Designing a minibinder for a DUF6318 family protein

A binder for the DUF6318 family protein of Nocardioides simplex faces a chemical compromise. The site mixes aromatic and aliphatic side chains with arginines, so the binder must cover greasy surface while giving nearby charges partners or access to water.

Target sequence: MGRLRWSWWVGRARARWRACVVALAVVLAGGGFSGCDGGSGSPSPSVRSPEVSVSGSPTGVADPSPALMVPVLPGAAKEASEEGARAFVGYYWELVNYAQATGDVRRLRRVSGPRCTACSDFTSRVLEQYQSGGRIIGGTNSVTIDDVREVTTNTASAFGFKVIATVSYDAQTILAQDGAQDRRSPGSEVFTAYLLWVDSKRWRLDVLQVASR

Starting binder, 65 residues: QVILSPEEKAFDRMIRRIIPDLEDPIGHTQFTIVYLDYKNLDFSKPSAILAELQKQKAEAEAKLQ

In silico complex, binder last:
Amino acid sequence: MGRLRWSWWVGRARARWRACVVALAVVLAGGGFSGCDGGSGSPSPSVRSPEVSVSGSPTGVADPSPALMVPVLPGAAKEASEEGARAFVGYYWELVNYAQATGDVRRLRRVSGPRCTACSDFTSRVLEQYQSGGRIIGGTNSVTIDDVREVTTNTASAFGFKVIATVSYDAQTILAQDGAQDRRSPGSEVFTAYLLWVDSKRWRLDVLQVASR
Amino acid sequence: QVILSPEEKAFDRMIRRIIPDLEDPIGHTQFTIVYLDYKNLDFSKPSAILAELQKQKAEAEAKLQ
């Protein structure tokens, strides 16, 4: 137990440490300040122009937001089943994309459990970015479900699902109100999500973590 | 030699099931707490285990720095 537990923890820690490269993953995994070089490389190029009559003005019209449809809960996610769990995780990441693109975290919060610190850390950071007058551009997530299995306990049959998903994301720019840019490379991460069927009628995501390899 | 209560036996079985899966003992323990809390059941034992797992993780991460 102790020797296996120690070496197992060291492997997990190193995997997580190496994976802290993307704002979403860092936000979810750490919840805090990004301890990795979170792309605050010193100098963004100066966006100041000494003359304002140039059409290359750094005004906020340079960030076209695509029209986004509000994500709709798929019919399959209305069932307490393996297929329902799969559909819900896909929907969850559509809500993540919507929140990043619009700053509207209300629907994402509604499907997140009260003990999901990764969920609340992410939604708080998105809100903070938009409330400060900034924006999040790109970083659109695509989800592949790698595994779905029931989570059982000694007190009940299956009461939830563990879902392992690979989330791939495109390049992202975190734009501050003053025009400072934090540019992040595309990539992918493996997440573990634990879902609970609540009130006999809906999914809730209660634990979300970056999976270690 | 030690006789476990029904609750202790249940908890021991849960932990042993986590160990064979070994991929996410913190997440599984967190979710166990979520379930027990949702059912208004006592979760003090898995809370203590979570605290120890998180402490061990933090110590391991500190050694990597």

Every structure and outcome here is predicted by a model, and none is measured in an assay.

At the start, the binder's first helix sets Phe31 against target strand residues including Val151, Tyr194 and Leu196, while its second helix lies near the target's N-terminal segment. Each round tests replacements on the baseline, the best design so far.

1. Relative to the baseline, replacing aspartate 24 with asparagine and alanine 60 with threonine seems to strongly disfavor complex formation in the model. Asp24, in the first helix, grazes the target's Thr192, Tyr194 and Gln209, and Ala60, in the second, rests on its Val10. The variant has no reliable pose. Lost charge or added bulk could be responsible, but the pair cannot be separated here, and neither is kept.

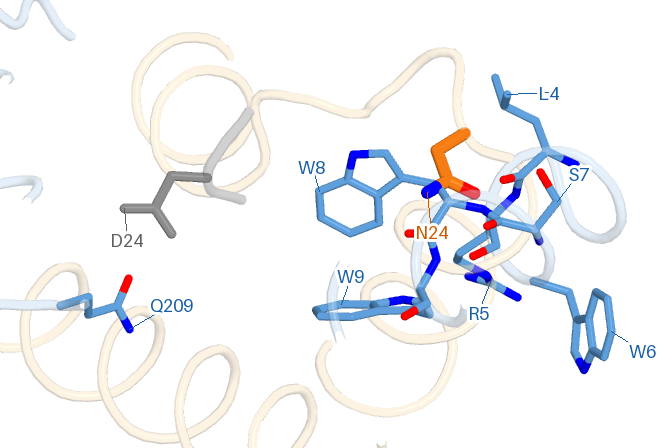
Aspartate 24 to asparagine, overlaid on the earlier pose near target Trp8, Trp9 and Gln209, with the old side chain gray, the new one orange and target residues blue. In every panel, a dashed line is a polar contact in that particular model; only those that persist from model to model count as bonds in the text.

2. From what the model says, lysine 57 to leucine likely enhances binding. In the second helix, Lys57 lies against the target's Trp9, close to the like charge of its Arg16. Leu57 instead meets target Trp17. The pose shifts, the binder's Glu23 gains a salt bridge to Arg149, and its Gln56 leaves Trp9. Leucine's particular fit, perhaps helped by relief of repulsion, may explain the gain. This becomes the baseline.

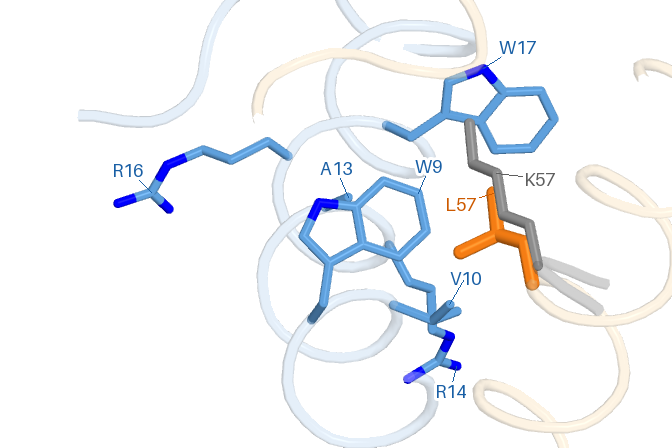
Lysine 57 to leucine, with target Trp9, Arg16 and Trp17.

3. When it comes to aspartate 24 to serine, predicted binding gets much worse. Asp24 now hydrogen-bonds to the target's Tyr194, whereas the serine variant finds no dependable placement. Both replacements tried here remove a carboxylate, a strong hydrogen-bond acceptor, which suggests that this group matters. Asp24 stays.

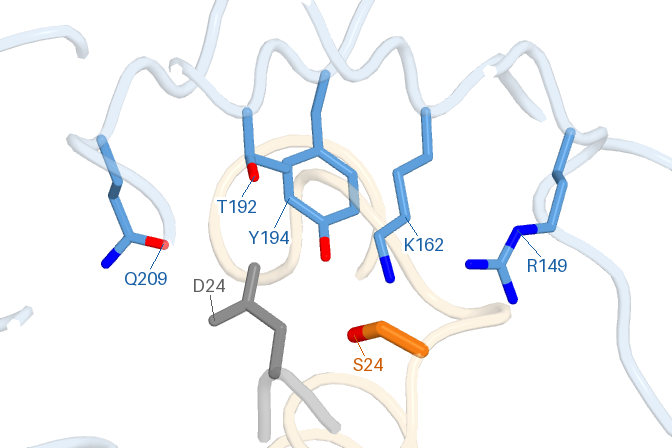
Aspartate 24 to serine, overlaid near target Lys162 and Tyr194.

4. Here is what leucine 57 to phenylalanine does: it sharply lowers predicted affinity. The leucine packs against target Trp17, but with a ring in its place the model cannot settle on a complex. Aromatic rings often pair well, yet this spot may need leucine's shape. Leu57 is retained.

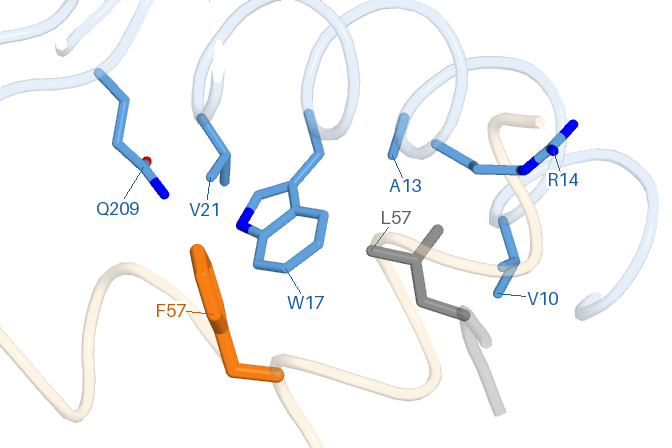
Leucine 57 to phenylalanine, overlaid near target Ala13, Arg14 and Trp17.

5. In the modelled complex, the glutamate 59 to histidine variant binds far less favorably than the baseline. Glu59, in the second helix, has no lasting contact with the target, so the contacts do not explain why the pose becomes uncertain. The replacement is dropped.

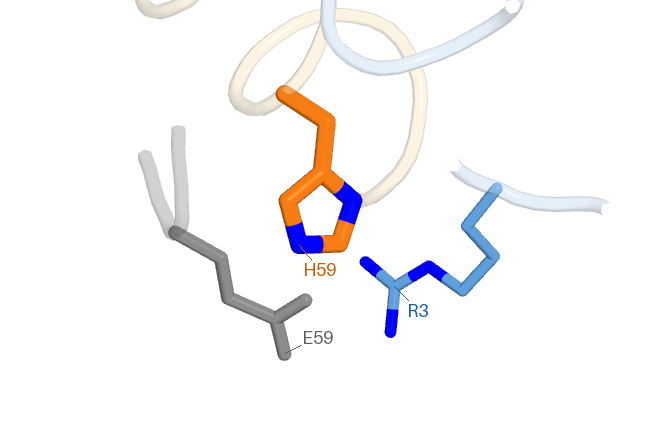
Glutamate 59 to histidine, overlaid near target Arg3.

6. Compared with the baseline, leucine 57 to isoleucine seems to weigh heavily against the predicted complex. No trustworthy pose replaces the one with leucine on target Trp17. Isoleucine is the same size but branches closer to the backbone, which may spoil the packing or suit the helix less well. Leucine stays.

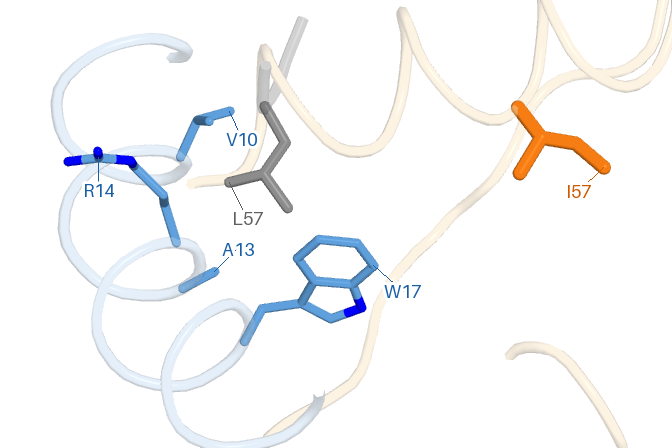
Leucine 57 to isoleucine, overlaid near target Val10, Ala13 and Trp17.

7. According to the model, glutamate 61 to leucine likely diminishes binding greatly. Glu61, late in the second helix, leans on the target's Arg14, and the variant's placement is unresolved. An acid plausibly suits this arginine-rich stretch better than a hydrocarbon, although the baseline shows no salt bridge here. Glu61 is kept.

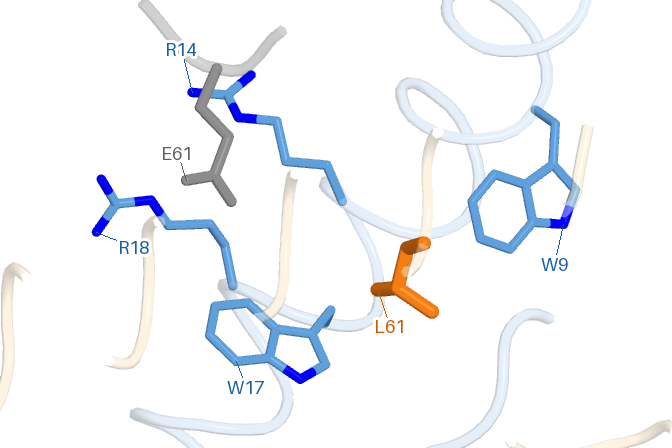
Glutamate 61 to leucine, overlaid near target Arg14, Trp17 and Arg18.

8. As for leucine 22 to tryptophan, expected binding gets far worse. Leu22, in the first helix, makes no steady contact with the target in this baseline, and the variant cannot be placed with confidence. No lost contact accounts for this, though the large indole may crowd its surroundings. It is discarded.

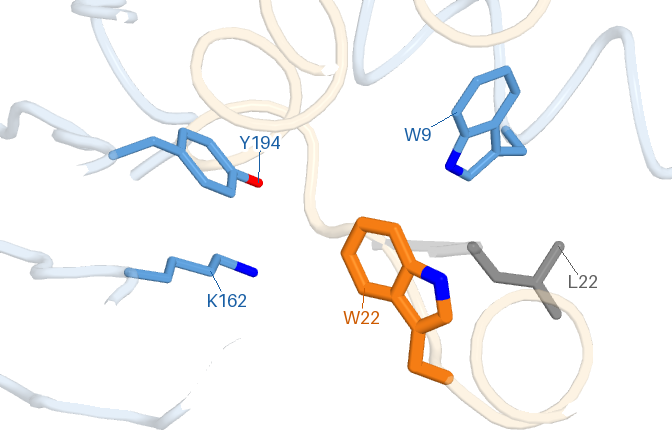
Leucine 22 to tryptophan, overlaid near target Trp9, Lys162 and Tyr194.

9. The effect of phenylalanine 43 to methionine is a steep fall in predicted affinity. Phe43 sits in the loop between the helices and only brushes the target's Arg115. So light a touch hardly explains why the methionine variant lacks a convincing pose. The baseline stands.

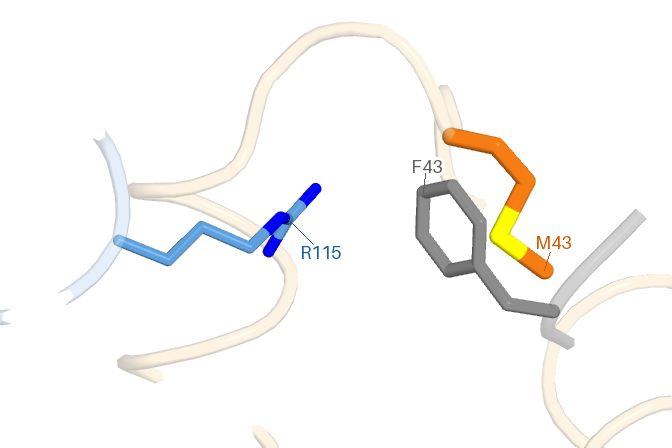
Phenylalanine 43 to methionine, overlaid near target Arg115.

10. In the computed complex, the glutamate 23 to aspartate variant binds much less favorably than the baseline. Glu23 reaches from the first helix to form a salt bridge with target Arg149, while the variant's pose is doubtful. Aspartate keeps the charge but is one carbon shorter, so reach probably matters. Glu23 remains.

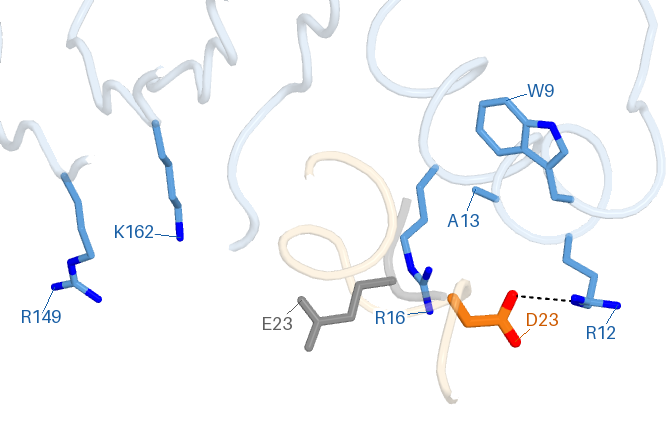
Glutamate 23 to aspartate, with target Arg12, Arg16, Arg149 and Lys162.

11. Against the baseline, leucine 57 to methionine seems to strongly disfavor the modelled complex. Leucine's contact with target Trp17 again gives way to an uncertain pose. Since phenylalanine, isoleucine and methionine all fare badly, neither greasiness nor removal of lysine's charge appears sufficient, and leucine's shape is the likelier explanation. Leu57 is carried forward.

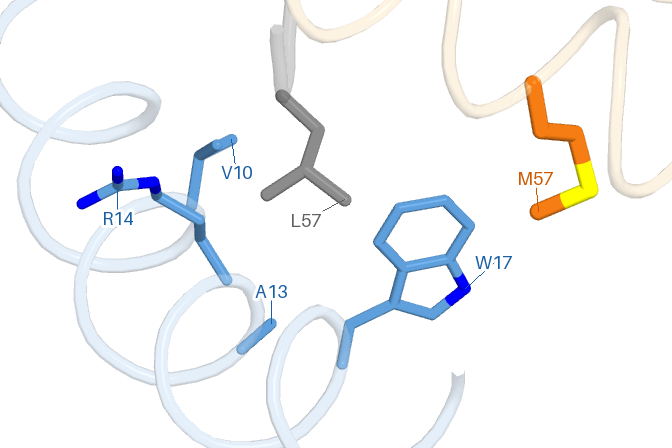
Leucine 57 to methionine, overlaid near target Ala13, Arg14 and Trp17.

12. By the model's account, alanine 60 to tyrosine likely weakens binding severely. Ala60 packs its methyl group on the target's Val10, and the tyrosine variant has no settled position. Space may be tight here, which would also fit the threonine in round 1. Alanine stays.

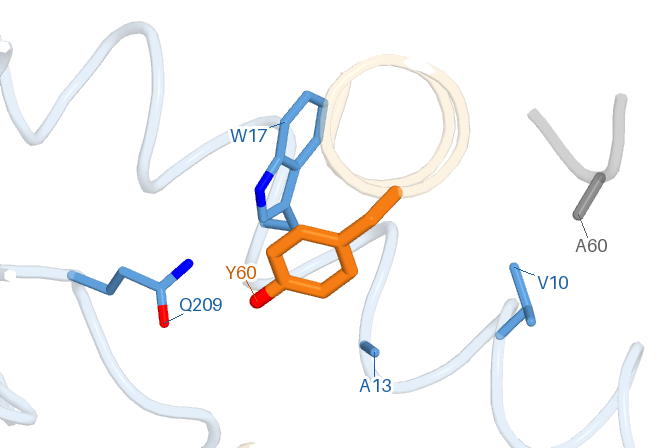
Alanine 60 to tyrosine, overlaid near target Val10, Ala13 and Trp17.

13. With glutamine 56 to asparagine, predicted binding gets considerably worse. Gln56, in the second helix, has had no steady target partner since round 2, yet shortening it leaves no credible pose. The contacts offer no reason, and the baseline's placement may simply be fragile. Gln56 is retained.

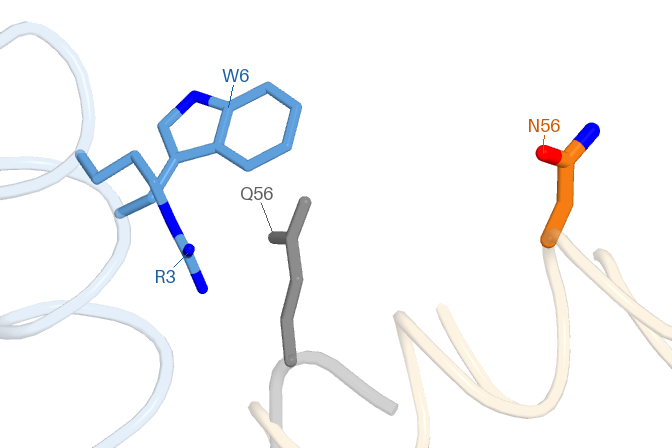
Glutamine 56 to asparagine, overlaid near target Arg3 and Trp6.

14. Here is what tyrosine 35 to methionine and phenylalanine 43 to isoleucine do together: they raise predicted affinity. In the first helix, Tyr35 lies on the target's Phe159, whereas Met35 meets Thr152, Thr153 and Ala158. Ile43, like the ring before it, only skims target Arg115. The pose shifts, and the binder's Glu23 trades Arg149 for hydrogen bonds to target Ser212 and a backbone-mediated one with Gln209. The binder's Gln30 loses its hydrogen bond to Gln209, and its Phe31 leaves Phe159. Flexible methionine may suit those small target residues, but neither replacement is tested alone, so the credit belongs to the pair. Both enter the baseline.

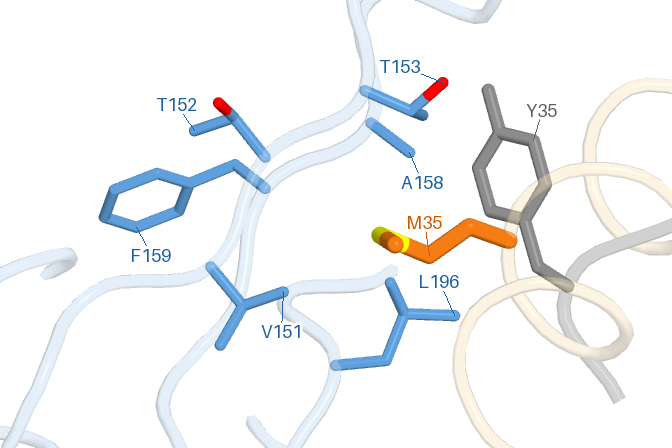
Tyrosine 35 to methionine, with target Thr152, Thr153, Ala158 and Phe159.

15. In the model, the proline 20 to lysine variant binds more favorably than the baseline. Pro20, in the first helix, has no steady target contact, and Lys20 just reaches the target's Ser212. That seems too little to explain the gain. Proline lacks the backbone hydrogen that helices use for bonding, so replacing it may steady this stretch. Lys20 joins the baseline.

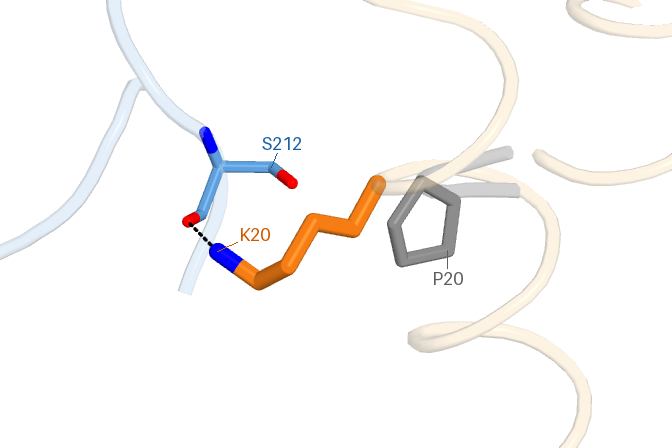
Proline 20 to lysine, with target Ser212.

16. Relative to the baseline, glutamine 1 to leucine seems to leave predicted complex formation about the same. The pose shifts, but neither side chain at the binder's N-terminus holds a contact with the target, which fits the neutral result. Gln1 is kept.

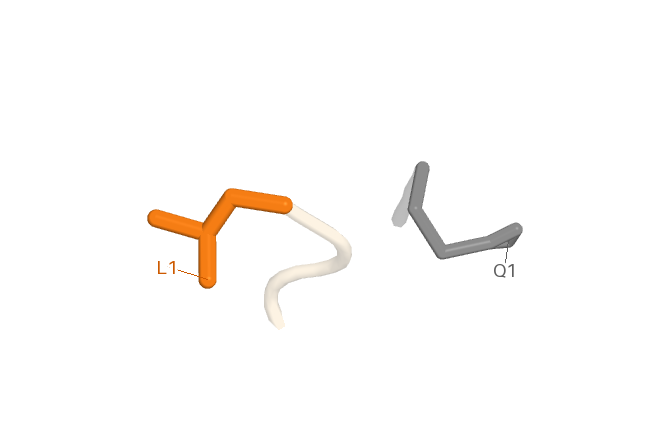
Glutamine 1 to leucine, with the old binder laid onto the new pose and no target residue near enough to draw.

The best design is the one from round 15, carrying Lys20, Met35, Ile43 and Leu57. It is predicted to bind far better than the start, and the model is confident in its interface.

Final sequence: QVILSPEEKAFDRMIRRIIKDLEDPIGHTQFTIVMLDYKNLDISKPSAILAELQKQLAEAEAKLQ

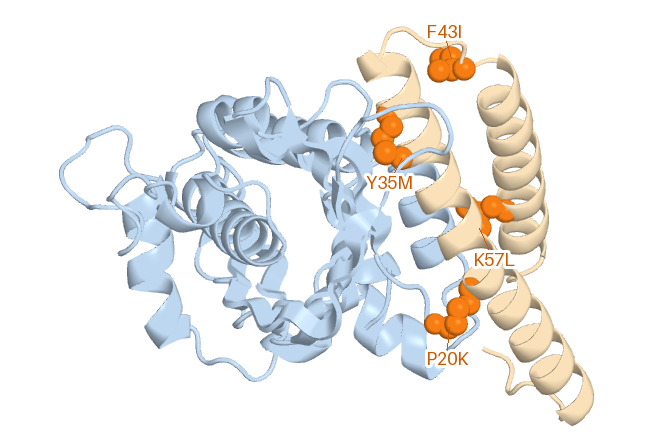
The final complex, with the target pale blue, the binder pale orange and side chains that differ from the start as orange spheres.

The predictions favor a binder whose first helix lays a nonpolar face on the target's strands. Aromatic Phe31 covers target Val151, Gly160, Tyr194, Leu195, Leu196, Asp206 and Val207. Tyr38 rests on target Leu196 and Val198 and hydrogen-bonds to the backbone of Asp199. Aliphatic Ile33 and Val34 lie along the target's Arg115. These binder positions are never varied, so their importance is inferred from contacts. Flexible Met35, introduced with Ile43, sits against the target's Thr152, Thr153 and Ala158.

Around this face, the predictions favor acids opposite the target's positive charges. The binder's Glu23 and Glu61 pair with Arg3, Asp24 with Lys162, and Asp37 with Arg115, while Glu23 also hydrogen-bonds to target Ser212. Lysine is preferred to proline at binder position 20. Leucine at 57 and alanine at 60 fare best among the residues tried, although neither keeps a steady target contact in the final pose.

The predictions argue against shortening the binder's Glu23, removing the charge from Asp24 or Glu61, placing large rings at 22 or 60, or treating nonpolar residues as interchangeable at 57. They also disfavor methionine at 43, asparagine at 56 and histidine at 59. All these warnings come from earlier baselines that even peripheral replacements could unsettle, so they may not all hold for the final design.